Researcher: The target is a DUF4440 domain-containing protein from Chromobacteriaceae. Its site combines a helical stretch with neighbouring strands and loops, and the binder is a helical minibinder of 91 residues.

Target sequence: MNQEASEVFACVADTLARIQHWLGDGPQSARELEALMACFAPEFSMITPRGERLDRDGLRAFFEVAAGSRPGLAIALDGMELVWPGPDCAMVAYGETQTLGDGSGNYRLASAALQRDGAGGWRWRHLQETGRPG

Starting binder: MSRRELRRRLRAFKKKARRKLRILERFARRSGNKSAISVVASALLEEMARFNKAVGMTRLYRIVARIAREGDARGNLAGGAQEAVRELNAA

Predicted complex (target, then binder):
Amino acid sequence: MNQEASEVFACVADTLARIQHWLGDGPQSARELEALMACFAPEFSMITPRGERLDRDGLRAFFEVAAGSRPGLAIALDGMELVWPGPDCAMVAYGETQTLGDGSGNYRLASAALQRDGAGGWRWRHLQETGRPG
Amino acid sequence: MSRRELRRRLRAFKKKARRKLRILERFARRSGNKSAISVVASALLEEMARFNKAVGMTRLYRIVARIAREGDARGNLAGGAQEAVRELNAA
Repeated sequence: MNQEASEVFACVADTLARIQHWLGDGPQSARELEALMACFAPEFSMITPRGERLDRDGLRAFFEVAAGSRPGLAIALDGMELVWPGPDCAMVAYGETQTLGDGSGNYRLASAALQRDGAGGWRWRHLQETGRPG
Repeated sequence: MSRRELRRRLRAFKKKARRKLRILERFARRSGNKSAISVVASALLEEMARFNKAVGMTRLYRIVARIAREGDARGNLAGGAQEAVRELNAA
């Protein structure tokens, strides 16, 4: 397995696990929001499945409002692919199933750009998600 | 659900909703990004929709839904957030 692919896939999985916990259970400590936000570069931006644009400040506000708002949320990943490798940034693609505690759910396809953080890790630079009708 | 359990859930919801409405208000004051304001309001609306089915706070739900739809009315958003807090306190 390519070392860059392994690192990037682990970064994606770790971030989504943090988001699952945040949205499902809410914060367990005062520093959890900062740990979650540390996953995202200062220049982070995203396009939601509804075509809405969000920057890092908007993402922080979203997490603050959405804390614990999706009880029982489970996030499952599939189709993880390193679309474009590089020494300082990489592009990945994957599918994401979100299931709520009541059994309802959705599926989205994602493309993400990640960048090196200068300390051997990776941070999210840009994310675009496209919804799939259920 | 017993009437006593409903009151407990309502008090907990009011406390959480008040805090989250203040977060939404502060973000709307500092952000010119209508799309981001709509996203943040919609997240609150989702949680309120689930709770509203249980306890019937339809007017509060409509206030936040208007904010989510309009996203750009910072003066209206501030007034709307204050109206929502008053609605919570009266319930």

How do they meet?

Modeller: Binder helix 1 lays K20, I23, F27 and R30 along the target from D57 to A67. Helix 2 covers target F62 and V65 and reaches the strand residues E52 to L54. All the structures and changes in binding discussed here are computed, with none measured.

Researcher: What do N33E and V40Y do to the starting design?

Modeller: Binder N33 grazes target R53 from a loop, while V40 in helix 2 rests on target A61, F62 and V65. Computed binding goes down sharply. No reliable bound arrangement emerges. Tyrosine may be too bulky against the target helix, though N33E could contribute.

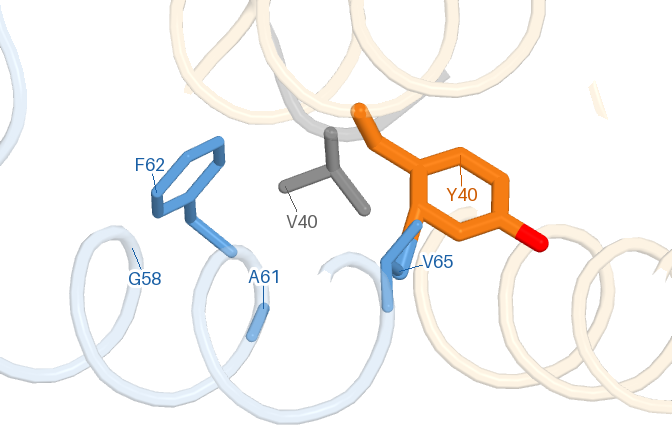
V40Y beside target A61, F62 and V65, with the old side chain gray, the new one orange and target residues blue. Dashes in these pictures mark polar contacts in a single prediction; the discussion ignores those that don't recur across predictions.

Researcher: What about L10F, A12R and K16R?

Modeller: These helix 1 residues have no stable contact with the target. Predicted affinity stays about level. The replacements make none either, which probably explains it, and they are not kept.

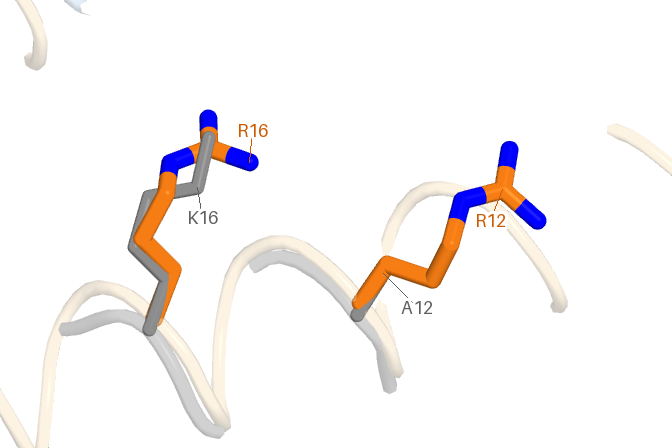
K16R and A12R, with no target residue near enough to draw.

Researcher: And R30M with A36L and E47Q?

Modeller: Binder R30 forms a salt bridge with target D57. In helix 2, A36 brushes target R53 and L54, and E47 lies against target S69. The variant comes out far behind in the prediction and cannot be placed with confidence. Leucine might crowd the target strand, but its effect is not isolated.

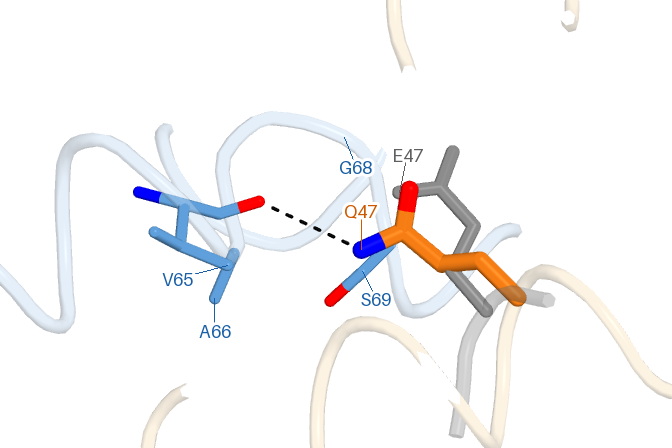
E47Q near target V65, A66, G68 and S69.

Researcher: How do I23R and E47T fare?

Modeller: Binder I23 sits against target E64 and V65, and E47 against target S69. The pair is predicted to diminish binding. R23 gains a salt bridge to target E64 but loses V65, and T47 only skims the surface. An exposed charge pair may be a poor exchange for nonpolar packing.

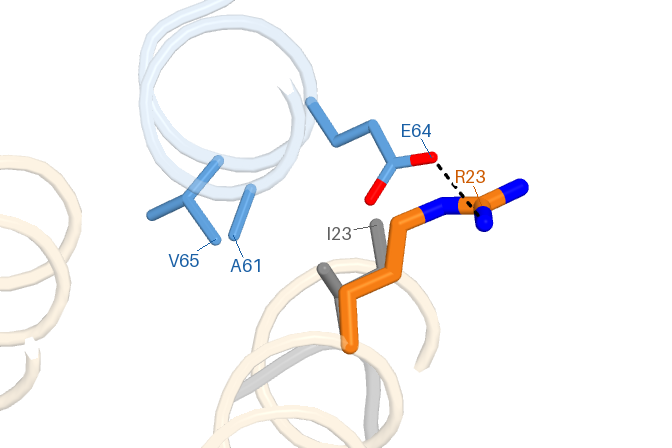
I23R with target A61, E64 and V65.

Researcher: What happens with F27D and L44F?

Modeller: Binder F27 covers target D57, G58 and A61, while L44 in helix 2 just reaches target V65. Predicted affinity falls steeply. D27 retains only target A61, F44 stays marginal, and binder R30 loses its salt bridge, although new polar contacts form elsewhere. Replacing a broad ring with a negative charge near target D57 plausibly costs packing and adds repulsion.

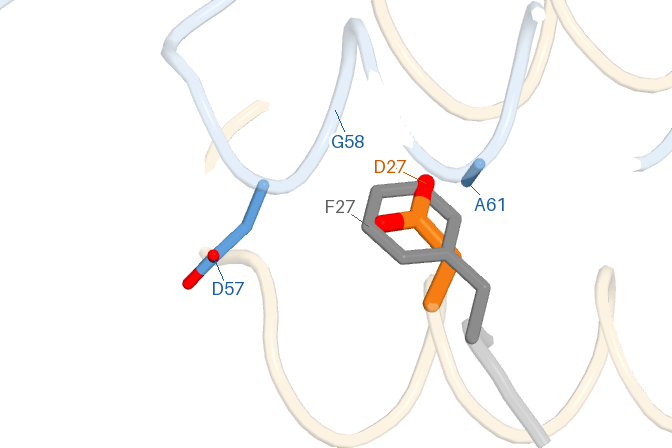
F27D beside target D57, G58 and A61.

Researcher: Suppose helix 2 takes S35E, E47M and R50V.

Modeller: Binder S35 hydrogen-bonds to the backbone of target R53. Binder E47 and R50 both meet target S69, the arginine through a backbone hydrogen bond. Computed binding is essentially unchanged. E35 keeps its backbone bond and adds packing and a salt bridge to target R53, while M47 and V50 disengage. Gains may offset losses, or these contacts may all matter little. The starting design remains the current lead.

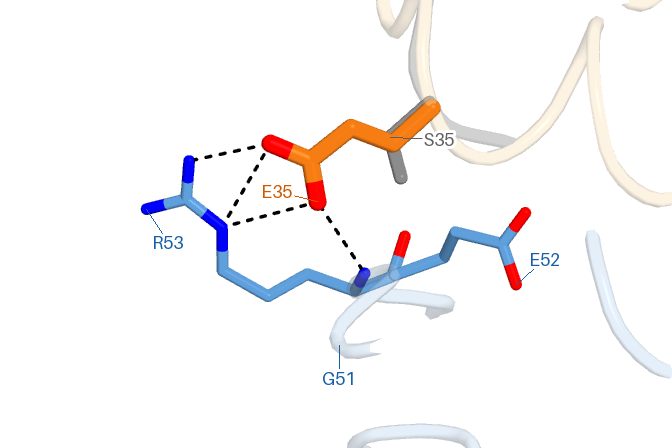
S35E next to target G51, E52 and R53.

Researcher: What of R19W, N33R and A43L?

Modeller: Binder R19 in helix 1 has no regular partner, N33 grazes target R53, and A43 in helix 2 sits on target F62. Computed binding goes down heavily, leaving no dependable pose. One possibility is that the space over F62 fits alanine but not leucine.

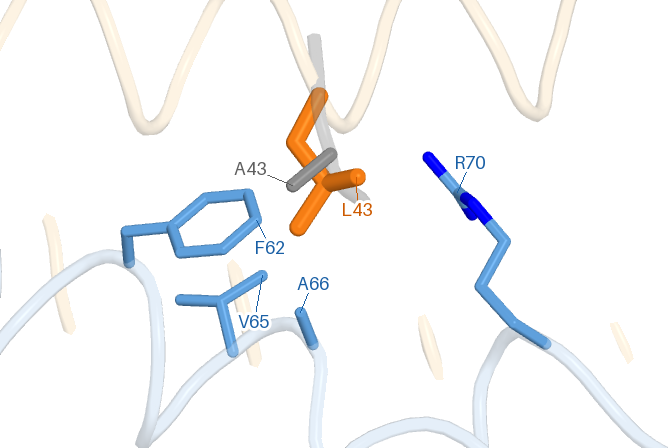
A43L among target F62, V65, A66 and R70.

Researcher: And T58D with D72G?

Modeller: Both positions are in binder helix 3, without lasting target contacts. The variant comes out about even in the prediction. Neither new residue engages the target, consistent with that result, and neither is carried forward.

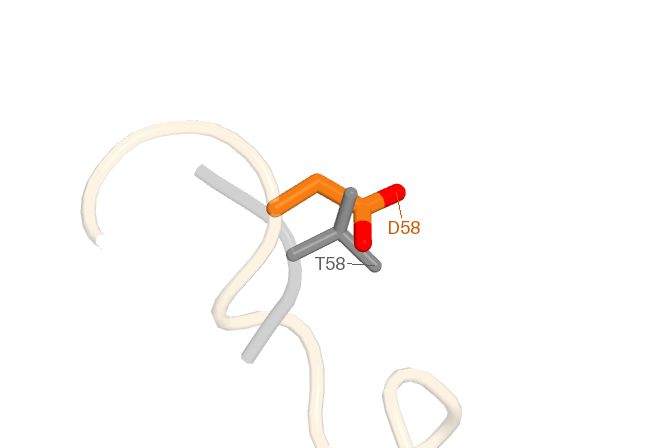
T58D, with no target residue within drawing range.

Researcher: What follows from I23P and V39I?

Modeller: Binder I23 contacts target E64 and V65, and V39 in helix 2 lies on target E52 and L54. Predicted affinity falls a long way. I39 keeps the same partners, but P23 loses target V65, and binder R30 no longer pairs with target D57. Proline lacks the backbone hydrogen a helix needs, so it is the likelier cause.

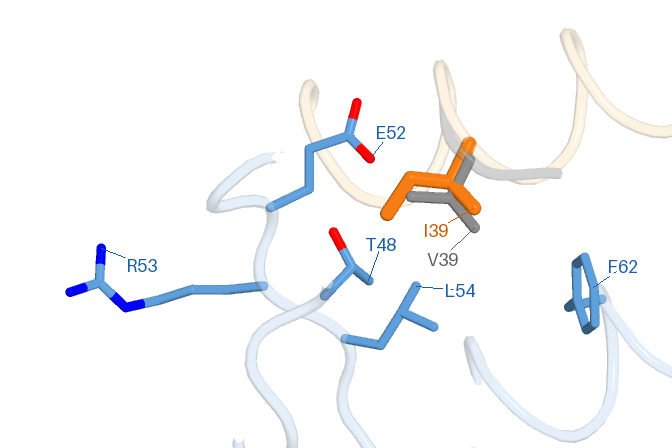
V39I near target T48, E52, L54 and F62.

Researcher: How about R30Y, V40A and E46M?

Modeller: Binder R30 and E46, the latter in helix 2, form salt bridges with target D57 and R70 respectively. V40 touches target A61, F62 and V65. Predicted affinity barely moves, so the current lead stands. Both bridges vanish and A40 reaches only target V65, while binder S35 and A43 gain packing. The bridges seem dispensable, at least in this combination.

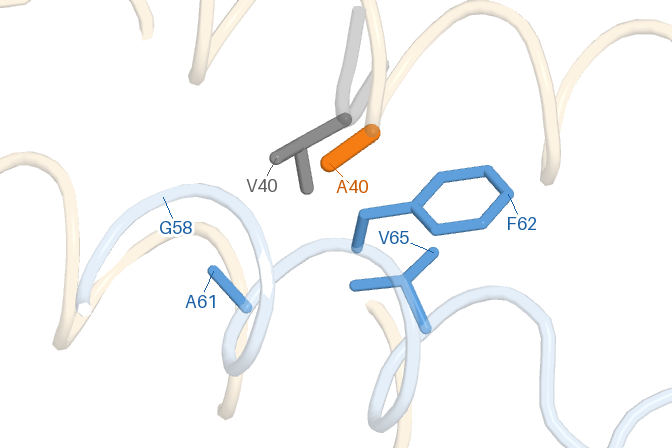
V40A facing target G58, A61, F62 and V65.

Researcher: What do V40L, A54S and A65E give?

Modeller: Binder V40 occupies that same patch, whereas A54 in helix 2 and A65 in helix 3 have no steady partners. This set is predicted to boost binding and becomes the current lead. L40 contacts target A61, F62 and V65, binder S35 now nestles against target E52 and R53, and S54 and E65 remain unengaged. Leucine probably fills the hydrophobic patch more fully, although no variant tests it alone.

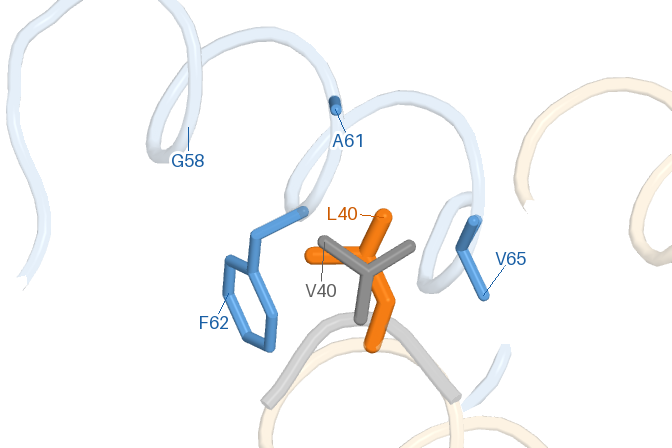
V40L facing target G58, A61, F62 and V65.

Researcher: On that background, what about S42L and N89D?

Modeller: Binder S42 in helix 2 hydrogen-bonds to target R50, and N89 in helix 4 makes no consistent contact. Computed binding goes up greatly, and both substitutions join the current lead. L42 lies against target R50, which also gains a salt bridge from binder D72, while D89 stays unengaged. Arginine has a hydrocarbon stem and a charged tip, so nonpolar cover with an acid nearby may suit it. A contribution from N89D cannot be excluded.

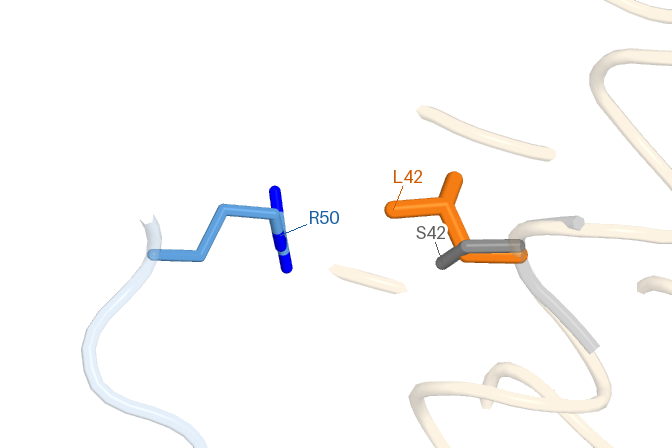
S42L beside target R50.

Researcher: What is the effect of F27P and L40W?

Modeller: Binder F27 spans target D57, G58 and A61, and L40 covers target A61, F62 and V65. The variant comes out far behind the current lead in the prediction, with no convincing complex. Proline could distort helix 1, and tryptophan could overfill the patch, as suspected for tyrosine.

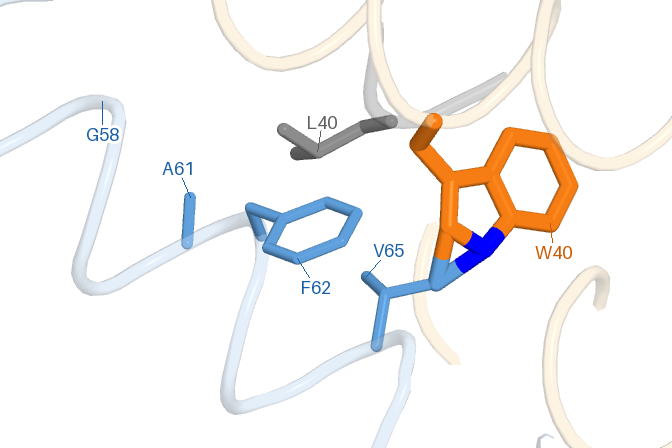
L40W with target G58, A61, F62 and V65.

Researcher: And K20Y, I23Y and A36Y together?

Modeller: Binder K20 hydrogen-bonds to the backbone of target V65 and A67 and leans on V65. I23 meets target E64 and V65, and A36 skirts target R53, L54 and G58. The tyrosines are predicted to diminish binding severely. The binder's placement becomes uncertain, so crowding and the loss of lysine's hydrogen bonds are only candidate explanations.

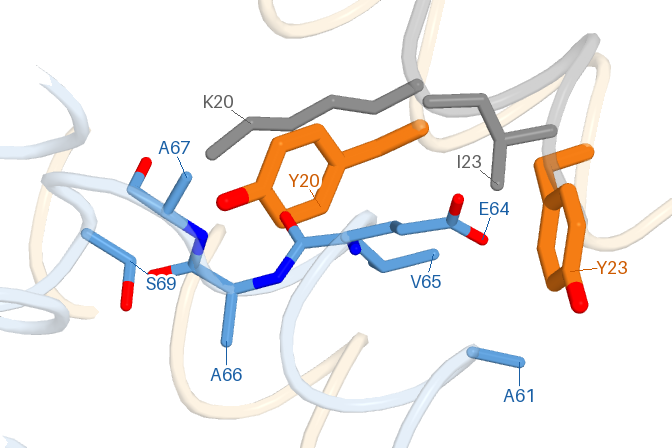
K20Y and I23Y, overlaid on the earlier design's pose, near target A61, E64, V65 and A67.

Researcher: Where do I23F and L42Q leave the design?

Modeller: Binder I23 rests on target E64 and V65, and L42 on target R50. Predicted affinity falls sharply. F23 additionally reaches target A61, but binder F27 loses target D57 and G58. Q42 still touches the target arginine. The new ring may displace its neighbour, and glutamine may give poorer nonpolar cover than leucine.

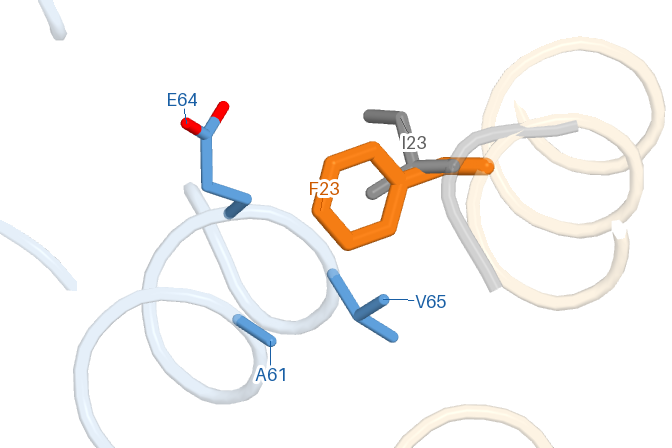
I23F against target A61, E64 and V65.

Researcher: What about N33K, L42W and E47L?

Modeller: Binder N33 lightly touches target R53, L54 and D55, L42 meets target R50, and E47 meets target S69. Computed binding goes down by a wide margin. K33 gains a salt bridge to target D55, and L47 disengages. W42 stays on target R50, but that arginine's bridge to binder D72 disappears. The binder's own R50 also loses a contact with target L100. Tryptophan may disturb the arrangement around the target arginine, though it is not tested separately.

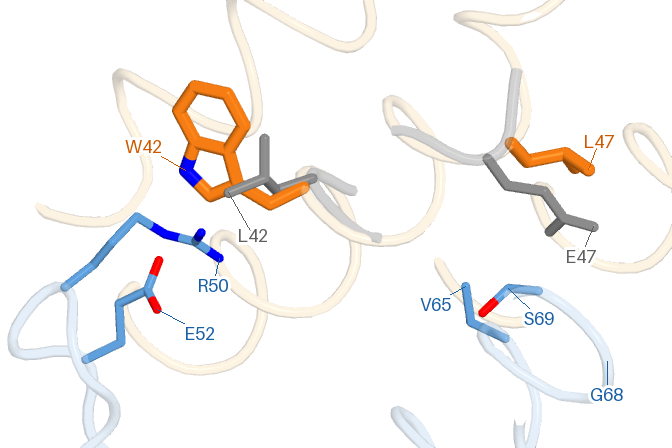
E47L and L42W with target R50, E52, V65 and S69.

Researcher: How does the binder respond to I23S and R50K?

Modeller: Binder I23 lies on target E64 and V65, while binder R50 bonds to the backbone of target S69 and touches L100. The pair is predicted to diminish binding greatly. S23 hardly reaches its partners, K50 keeps the hydrogen bond but loses L100, and binder D72 parts from target R50. Since valine was tolerated at binder position 50 in an earlier combination, lost packing at 23 seems the stronger suspect.

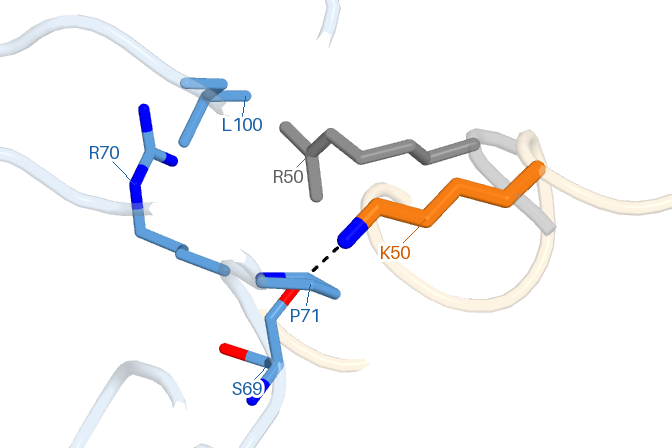
Binder R50K near target S69, R70, P71 and L100.

Researcher: And K20P with D72S?

Modeller: Binder K20 holds the backbone of target V65 and A67, and D72 pairs with target R50. Predicted affinity falls steeply. P20 still touches target V65 but makes no hydrogen bonds to the target, and S72 has no stable partner. Both polar losses may matter, as may helix distortion by proline. The earlier tolerance of D72G came before its salt bridge had formed.

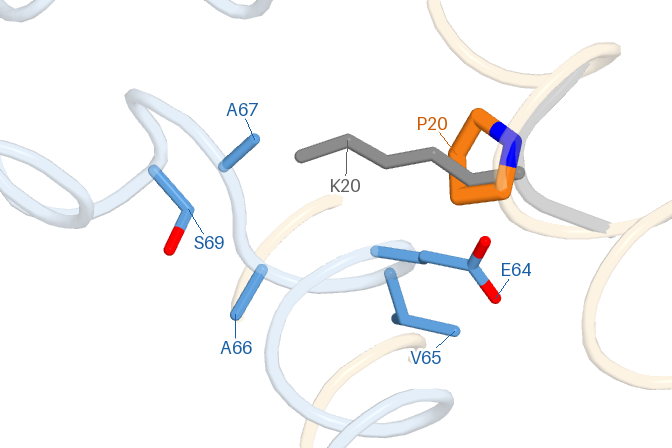
K20P beside target E64, V65, A66 and A67.

Researcher: What do R30Q, V39L and L40Y do?

Modeller: Binder R30 pairs with target D57, V39 contacts target E52, L54 and F62, and L40 covers target A61, F62 and V65. This variant comes out far behind in the prediction, without a trustworthy pose. Every variant with an aromatic residue at binder position 40 behaves this way, suggesting a size limit, though each carries other substitutions.

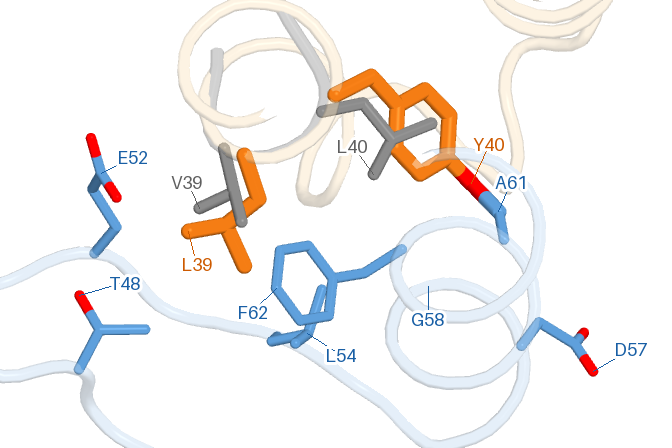
L40Y and V39L among target E52, L54, A61 and F62.

Researcher: Which design is best overall?

Modeller: The one carrying V40L, S42L, A54S, A65E and N89D. Its predicted affinity is far above that of the start, and its interface is modelled with confidence.

Final binder: MSRRELRRRLRAFKKKARRKLRILERFARRSGNKSAISVLALALLEEMARFNKSVGMTRLYRIVERIAREGDARGNLAGGAQEAVRELDAA

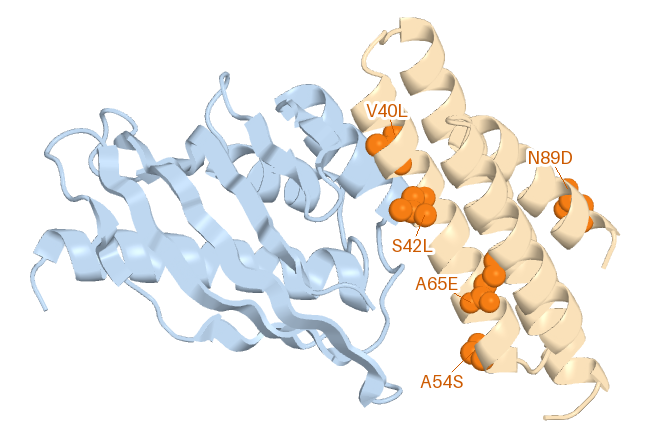
The whole final complex, with the target pale blue, the binder pale orange and side chains that differ from the start as orange spheres.

Researcher: What does this target want from a binder?

Modeller: The predictions favor closely fitted nonpolar side chains on binder helix 2: leucine at 40 over target A61, F62 and V65, flanked by the smaller V39 and A43. At target R50, they favor leucine at binder position 42 together with aspartate at 72. On helix 1, they favor keeping K20 for the backbone of target V65 and A67, I23 for target E64 and V65, and the F27 ring over target D57, G58 and A61. Binder positions 30, 35, 46, 47 and 50 look more adaptable, at least in the starting design.

Because the substitutions come in groups, these preferences are inferences. The predictions argue against proline in the contacting part of helix 1, aromatics at 40, extra bulk at 36 or 43, an acid at 27, and glutamine or tryptophan at 42. They also discourage giving up well-fitted nonpolar packing for a new salt bridge.